# Side-chain edits in a minibinder against a PTS EIIA domain

The target was a PTS EIIA type-1 domain-containing protein from Clostridia, possibly a single domain of the full protein.

Target sequence: MGFLDNIFRSKEKKEIDNPVGKSIICEPKTIYSPLKGTVVPLSQVSDPVFAEEVMGPGVGIEPEEGKLYAPVDGEIISVFPTGHAIGMKTEDGMEVLLHIGIDTVQMEGDGFQAFVKQGDHVKAGELLVEFDCAKIIEKGYKTTTMVLVPNAAILGTMSQPHIGAVEVLDPLFKFQ

Starting binder, 64 residues: MTLEEQLAEAEHQIRKATAYLKEYQRILREGLAPELKMKLKIKLVKMALKKYYEDRAIVLRKMQ

Computed backbone of the complex, before any changes:
């Protein structure tokens, strides 16, 4: 009895986690927090490829929990094989890159579990990746997660991002 | 942002990303940092470059 239940429960739980229990109606060109944590200015991130906006503008978020949720409604356009980075595209053409940690590719997927694949359509608040914050820190890496918009130049003016504490799906910034 | 400002921003990002790409490729070639780390950085910058060239093309089409 318990052995079969444990097997089934383990597989089933990976596919249905939605922390808010409800959908939101996403505003145009608006990005919501994919994490519970603390938003920091992107310029304060320790890796210059992110801090100097080579990958586009956005924010850093210091995660409080190891669950990354979709920050927008859209299509998954890339899932990195290690599960530490996800690319998305919204219906209105905004492209979003989510990158968990700094140099975390070196973990070769250890501590990361993606629940989505390229081509999937997701709603804001849908679980994308679980990651083991304690293991990332133990291995000597930062958990700072980047939320970036590589095609920002053609989207309009970026609002001043929220800085400080956030819950999942709190608004972060938008383009007008 | 005017179309001229958008073009200038895209071209600025192309120059910046190109400089990062060249430096990361040198670091990889000379073995100055862990290979997997540098291959990922190169991949990211190439993705960004592709996007910036696409942005430039969009803006140029609008400007005629």
């Amino acid at each position: 009895m318990g052995f079969l239940d444990n097997i089934f429960r383990s597989k089933e739980k990976k596919e249905i986690d939605n922390p808010v229990g409800k959908s939101i109606i996403c505003e145009p060109k608006t990005i919501y927090s994919p994490l519970k944590g603390t938003v920091v200015p992107l310029s304060q991130v320790s890796d210059p490829v992110f801090a100097e906006e080579v990958m586009g503008p956005g924010v850093g978020i210091e995660p409080e929990e190891g669950k990354l949720y979709a920050p927008v409604d859209g299509e998954i356009i890339s899932v990195f094989p290690t599960g530490h980075a996800i690319g998305m595209k919204t219906e209105d053409g905004m492209e979003v890159l989510l990158h968990i940690g700094i140099d975390t590719v070196q973990m070769e997927g250890d501590g990361f579990q993606a629940f989505v694949k390229q081509g999937d359509h997701v709603k804001a608040g849908e679980l994308l990746v679980e990651f083991d914050c304690a293991k990332i820190i133990e291995k000597g890496y930062k958990t700072t997660t980047m939320v970036l918009v590589p095609n920002a130049a053609i989207l309009g003016t970026m609002s001043q991002p929220h800085i400080g504490a956030v819950e999942v799906l709190d608004p972060l910034f938008k383009f007008q | 942002m005017t179309l001229e400002e958008q073009l200038a921003e895209a071209e600025h990002q192309i120059r910046k990303a190109t400089a990062y790409l060249k430096e990361y490729q040198r670091i990889l070639r000379e073995g100055l940092a862990p290979e997997l780390k540098m291959k990922l950085k190169i991949k990211l910058v190439k993705m960004a470059l592709k996007k910036y060239y696409e942005d430039r093309a969009i803006v140029l089409r609008k400007m005629q």

The site on the target included hydrophobic residues (V49, F50, V54, M55, F80, V105), the histidines H84 and H99, and acidic residues such as D47, E95 and D103. The binder faced it with two helices joined by a loop. All structures and effects on binding here came from calculation rather than experiment. Each trial edited the best design so far, the incumbent, and was judged against it.

## Trial 1: Q6Y and L40V

Binder Q6, in helix 1, grazed target A153 and I154, while L40, in helix 2, rested against target F80, H84 and V105. The pair was predicted to be very harmful. No reliable binding pose emerged. Valine may have been too short to fill leucine's space, but the two effects could not be separated.

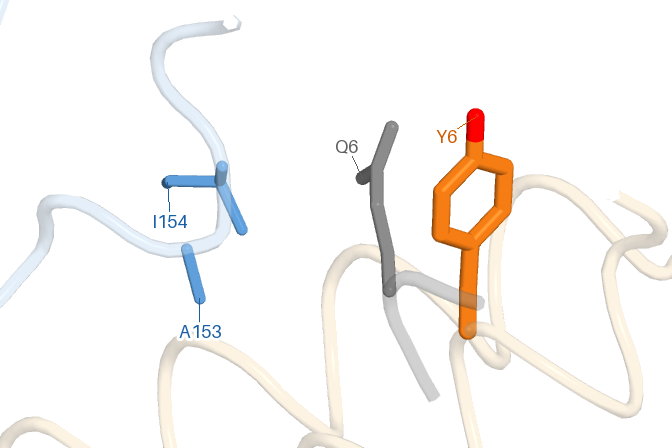
Q6Y overlaid on the incumbent's pose, with the old side chain gray, the new one orange, and target A153 and I154 blue. These views use one predicted model apiece and draw its polar contacts as dashes; only those that persist from model to model count as bonds in the text.

## Trial 2: L44E

L44, in the binder's second helix, lay against target F50, M55 and F80. Glutamate here was expected to reduce affinity sharply. The binder shifted to a different pose, where E44 had no lasting contact, probably because burying a charge in that hydrophobic patch was too costly.

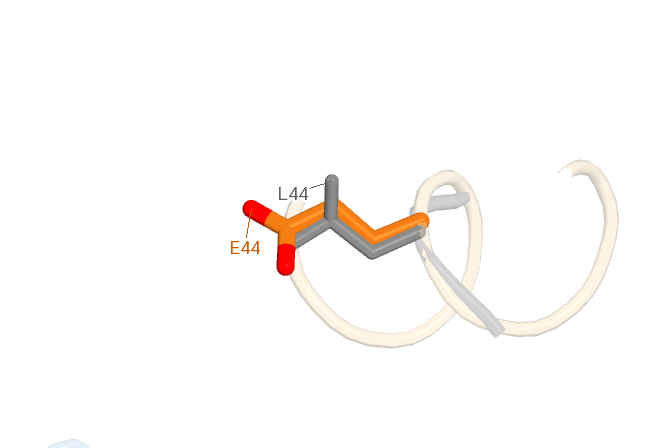
Close-up of the binder edit L44E.

## Trial 3: D55W

Further along helix 2, D55 touched target N151 and I154. Tryptophan was predicted to do severe harm, and the binder could not be placed with confidence. The indole may have been too bulky to fit against that target loop.

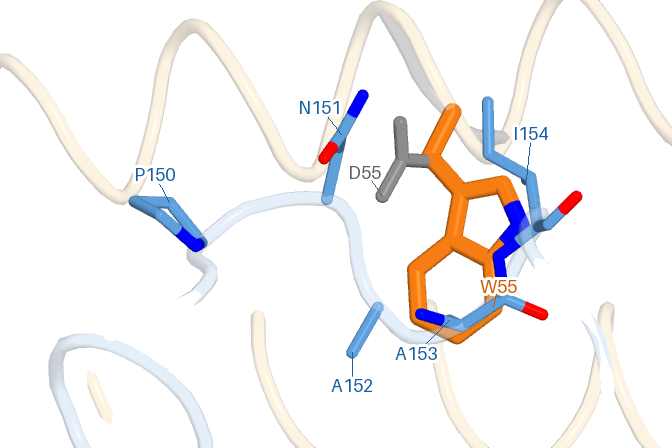
D55W on the incumbent's pose, beside target P150 through I154.

## Trial 4: Y20R and K51E

Binder Y20, in helix 1, covered target V49 and V54 and hydrogen-bonded to E52. Binder K51, in helix 2, formed a salt bridge with target E95 and touched P150 and N151. Together the edits were expected to reduce affinity greatly. The model gave no dependable complex. Losing the aromatic ring, pointing an acid at E95, or both could have been responsible.

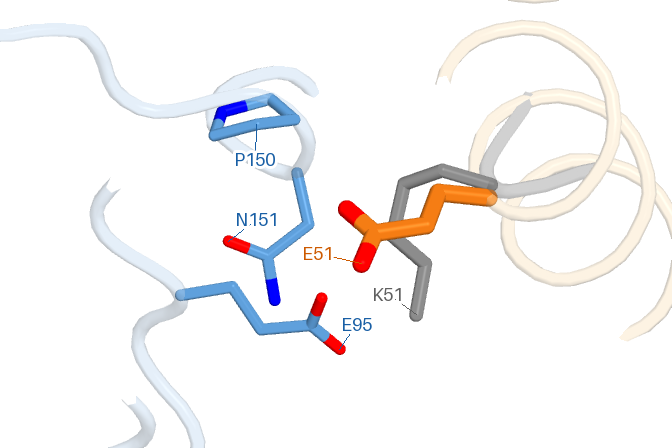
K51E on the incumbent's pose, with target E95, P150 and N151.

## Trial 5: Y24K

Y24, in the binder's first helix, leaned on target V49. Lysine was predicted to be harmful. It found no steady partner, and although binder V45 gained target V54, Y20 lost its hydrogen bond to target E52 and L36 left target V105 and E108. The ring probably helped seat the binder.

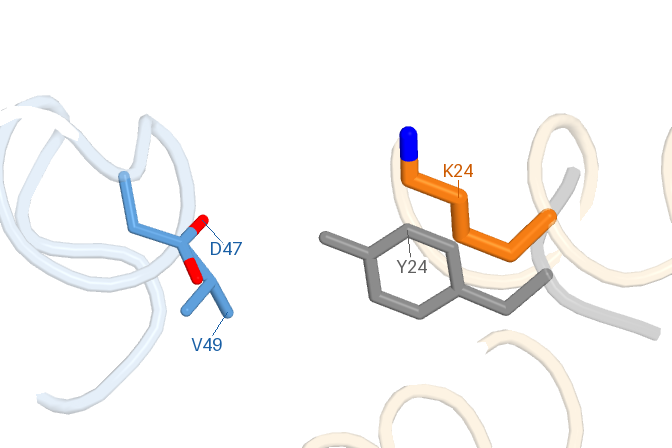
Y24K near target D47 and V49.

## Trial 6: L40Q

This edit changed only binder L40, the neighbor of target F80, H84 and V105. A large drop in affinity was expected, and no convincing pose remained. Glutamine presumably gave up leucine's hydrophobic packing without supplying enough in return.

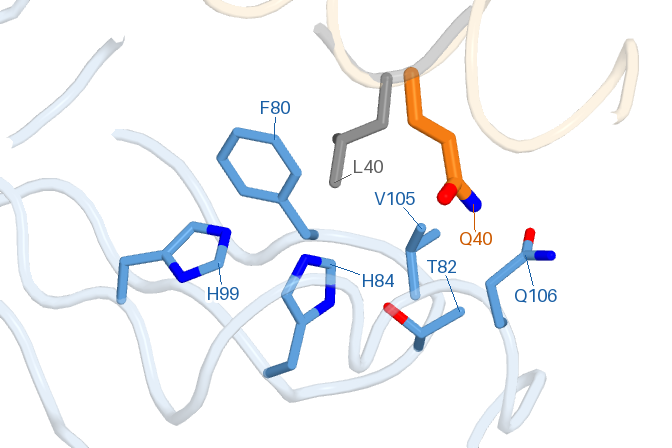
L40Q on the incumbent's pose, among target residues including F80, H84, H99 and V105.

## Trial 7: Y20F and P34Y

Binder Y20 contacted target V49, V54 and E52, while P34, in the connecting loop, brushed target Q106. The combination was predicted to be strongly harmful. With no trustworthy pose, contacts could not explain why. Replacing proline may have loosened the turn between the helices, though that edit was not tested alone.

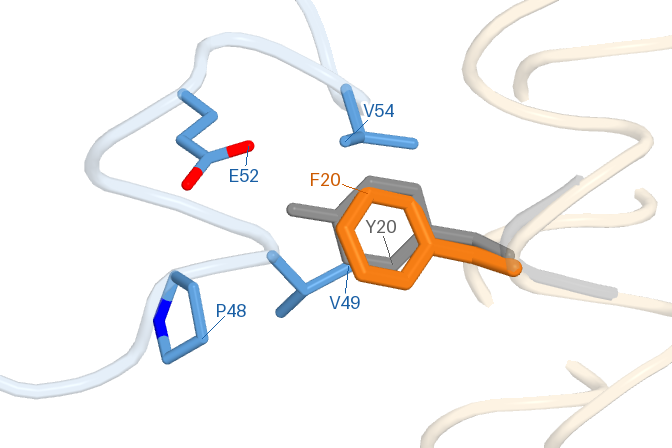
Y20F on the incumbent's pose, with target P48, V49, E52 and V54.

## Trial 8: Y20F and L40E

Binder Y20 again lost its hydroxyl beside target E52, and L40, against target F80, H84 and V105, became glutamate. This pair was expected to enhance affinity, and both edits were carried forward.

F20 settled against target P48, E52 and V54. E40 hydrogen-bonded to target H84 and H99 while still touching V105. Elsewhere, binder Q13 lost its bond to the target E53 backbone, and L36 and K37 lost contacts with target Q106. A carboxylate plausibly suited the histidines better than glutamine's neutral amide, but neither edit could be credited alone.

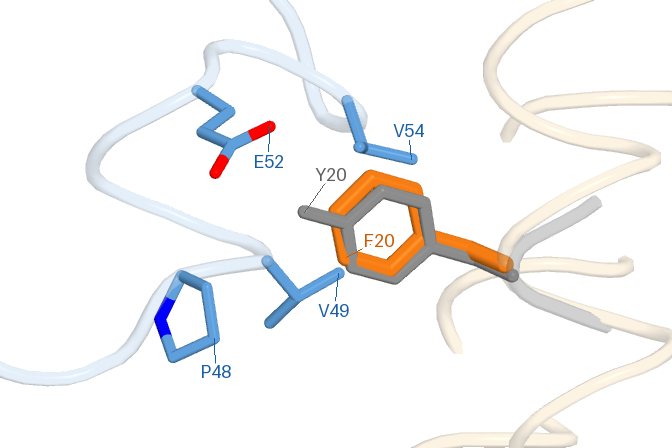
Y20F beside target P48, V49, E52 and V54.

## Trial 9: L36E

Near the start of helix 2, binder L36 sat on target V105 and E108. Glutamate was predicted to be very harmful, leaving no well-defined complex. It likely removed hydrophobic cover from V105 and brought a like charge close to E108.

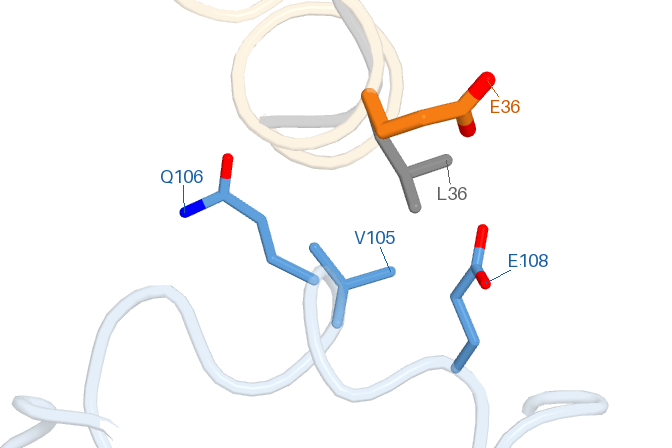
L36E on the incumbent's pose, with target V105, Q106 and E108.

## Trial 10: D55N and V59I

Binder D55 met target N151 and I154, and V59, a turn later, just reached I154. These edits were expected to reduce affinity severely. Neither new side chain kept a stable target contact, and the contacts did not reveal why such conservative changes cost so much.

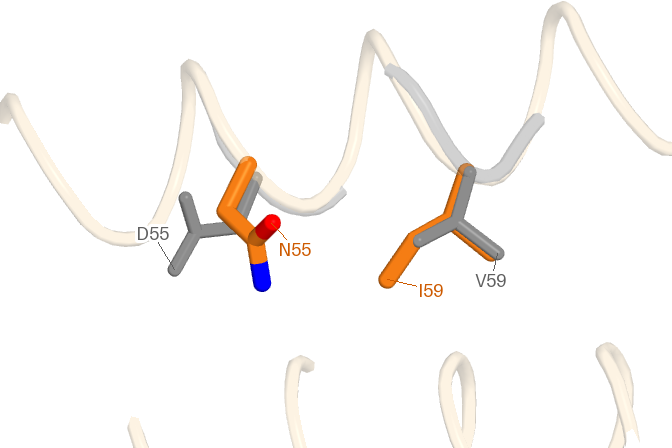
Close-up of the binder edits D55N and V59I.

## Trial 11: L36F and A48S

In helix 2, L36 touched target V105 and E108, and A48 nestled against target V54 and M55. The pair was predicted to be harmful.

F36 kept leucine's partners and added target Q106, while S48 stayed on M55 and hydrogen-bonded to the V54 backbone. Binder E40 and Y52 gained packing on target F80 and V54, respectively. However, E40 lost its H99 bond and H84 packing, and binder L44 lost target F50. Those central losses may have outweighed the gains.

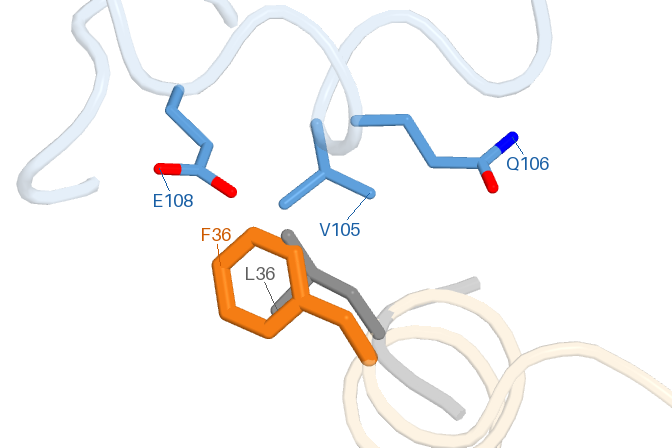
L36F with target V105, Q106 and E108.

## Trial 12: P34T and K41R

Binder P34 lightly touched target Q106, and K41, in helix 2, made salt bridges to target D47 and D103. Affinity was expected to fall steeply, and the binder's placement became uncertain. Arginine kept the charge, so its different shape or an altered loop may have been the problem.

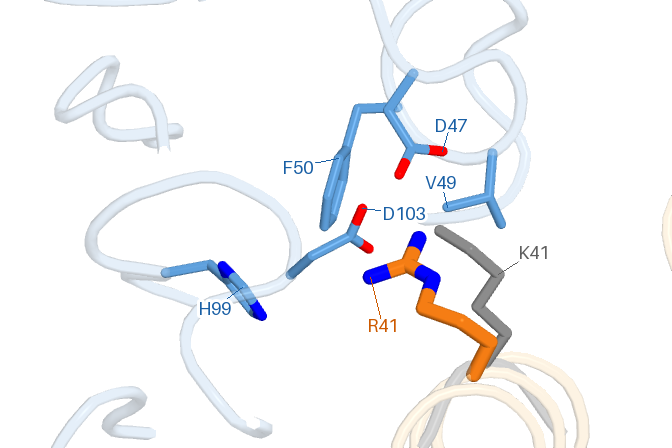
K41R on the incumbent's pose, near target D47, V49, F50, H99 and D103.

## Trial 13: K43W and K51Q

In helix 2, K43 skimmed target F80 and P81, while K51 paired with target E95. The edits were predicted to be harmless but no improvement, so the incumbent stayed. W43 lay on F80, and Q51 on target P150 and N151. Either the salt bridge mattered little or the new packing offset its loss.

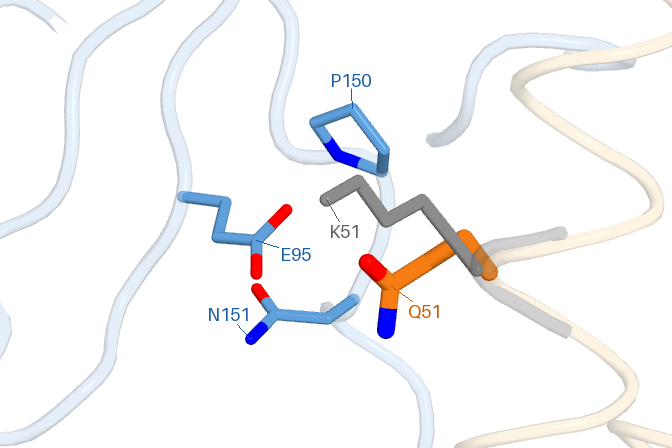
K51Q with target E95, P150 and N151.

## Trial 14: A17Y and L36Y

Binder A17, in helix 1, had marginal contact with target V54, and L36 rested on target V105 and E108. The two tyrosines were predicted to be highly harmful. No credible pose was found, and crowding at either position was a plausible cause.

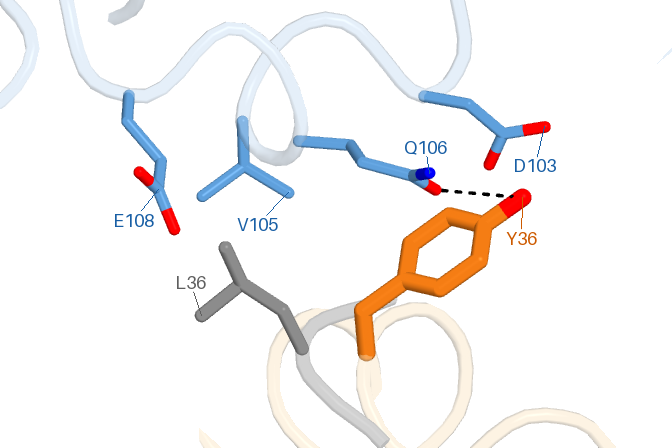
L36Y with target D103, V105, Q106 and E108.

## Trial 15: K51T

Threonine replaced binder K51, the salt-bridge partner of target E95. The edit was predicted to be helpful, and this variant became the incumbent. T51 hydrogen-bonded to E95 and fitted against target P150 and N151. Binder Q13 regained its bond to the target E53 backbone, and P34 closed onto target Q106. The shorter side chain may have let the binder seat better while still giving E95 a polar partner.

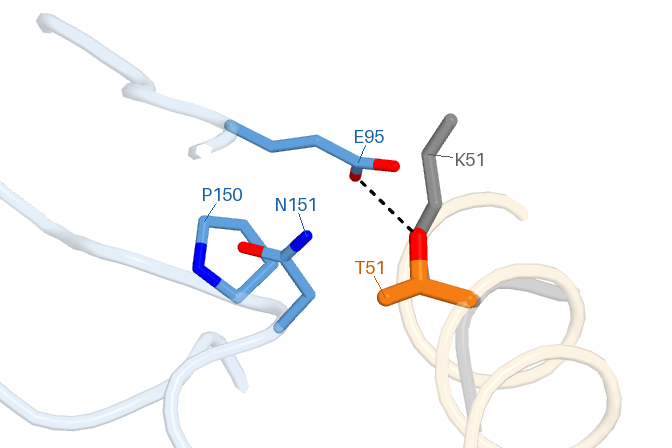
K51T beside target E95, P150 and N151.

## Trial 16: D55K

This edit reversed the charge of binder D55, next to target N151 and I154. It was expected to reduce affinity. K55 touched target A153 and I154, while binder E9, Q13 and L36 lost contacts with target A153, E53 and V105, respectively. The longer side chain perhaps nudged the whole binder out of place.

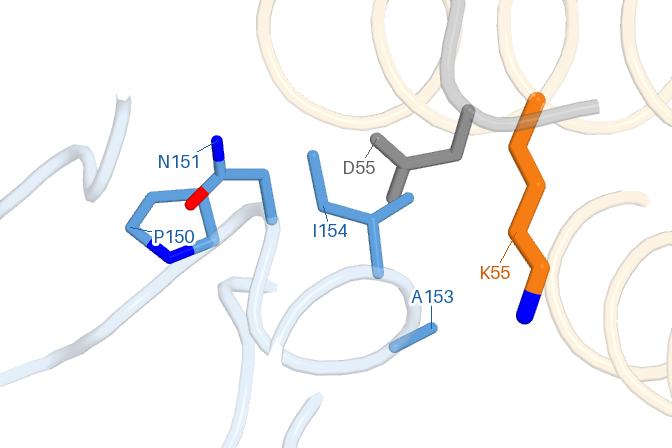
D55K with target P150, N151, A153 and I154.

## Trial 17: A17M

Binder A17, at the edge of target V54, became methionine. The predicted harm was large. M17 made no persistent target contact, and its helix 1 neighbors Q13, K16 and F20 lost contacts with target E53, V54 and V49, respectively. The helix probably needed a small residue here to lie close.

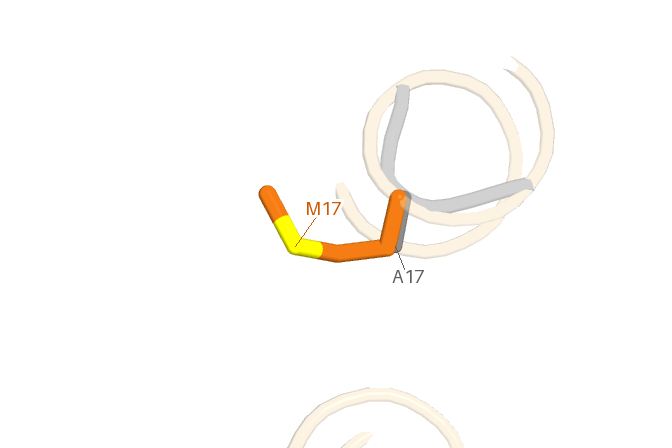
Close-up of the binder edit A17M.

## Trial 18: K43D

In the incumbent, K43 lay alongside target F80. Aspartate was expected to leave affinity about unchanged and was not kept. D43 had no regular target contact. Together with the earlier tryptophan variant, this suggested that the position contributed little.

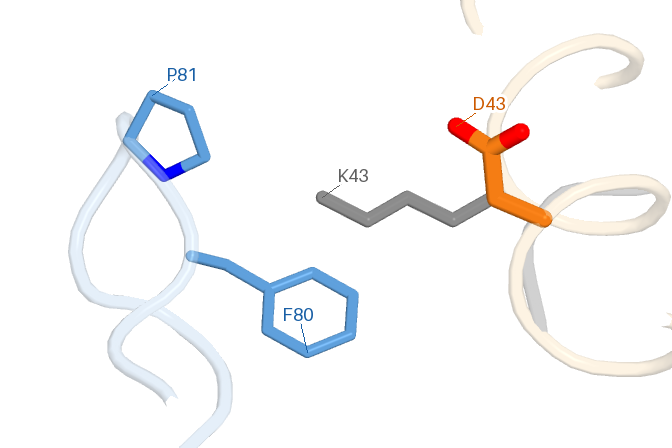
K43D near target F80 and P81.

## Trial 19: T51F and E54R

Binder T51 hydrogen-bonded to target E95 and touched P150 and N151, while E54, also in helix 2, held a like charge near E95. The pair was predicted to be harmful. R54 formed a salt bridge with E95, and F51 pressed against E95 and P150, but binder E9 and P34 lost target A153 and Q106. Phenylalanine's bulk and missing hydroxyl may have outweighed the new bridge, although neither edit was isolated.

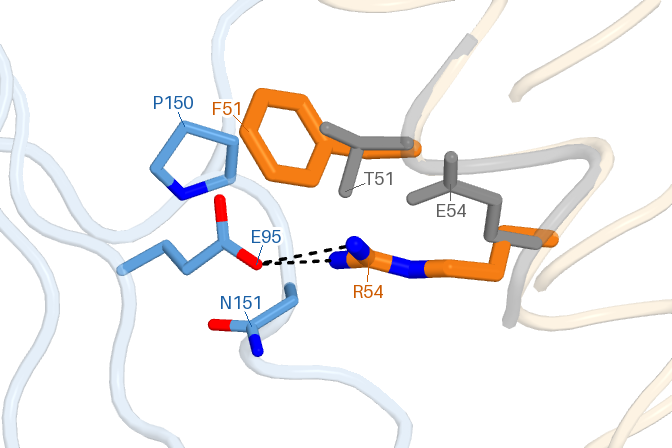
T51F and E54R with target E95, P150 and N151.

## The final design: Y20F, L40E and K51T

The best design came from trial 15. It had a confidently modelled interface and was predicted to be far better than the start.

Final sequence: MTLEEQLAEAEHQIRKATAFLKEYQRILREGLAPELKMKEKIKLVKMALKTYYEDRAIVLRKMQ

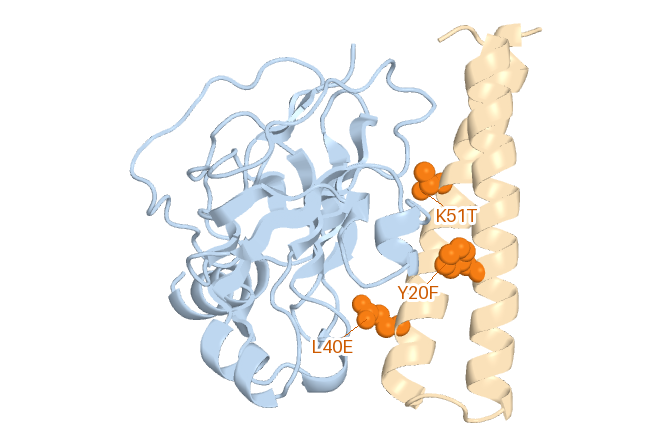
The final complex, with the target pale blue, the binder pale orange, and side chains that differ from the start as orange spheres.

## What this target wants from a binder

The predictions favored a hydrophobic center with polar partners around it. On helix 2, that meant leucine at 44 against target M55 and F80, glutamate at 40 facing H84 and H99, and a compact threonine at 51 bonding to E95. The best design also kept L36 on target V105, K37 and K41 by the target's aspartates, and D55 against target N151 and I154. On helix 1, the predictions favored aromatic rings at 20 and 24 over the target's V49 region, and a small residue at 17. F20 and E40 were supported only as a pair.

Binder position 43 appeared tolerant. The predictions argued against acids at 36 or 44, glutamine at 40, lysine at 24 and bulk at 17. Every variant replacing binder P34, L36 or D55 also fared worse, though many carried a second edit. An added hydrogen bond or salt bridge was not enough by itself, so the whole modelled interface was worth checking after each edit.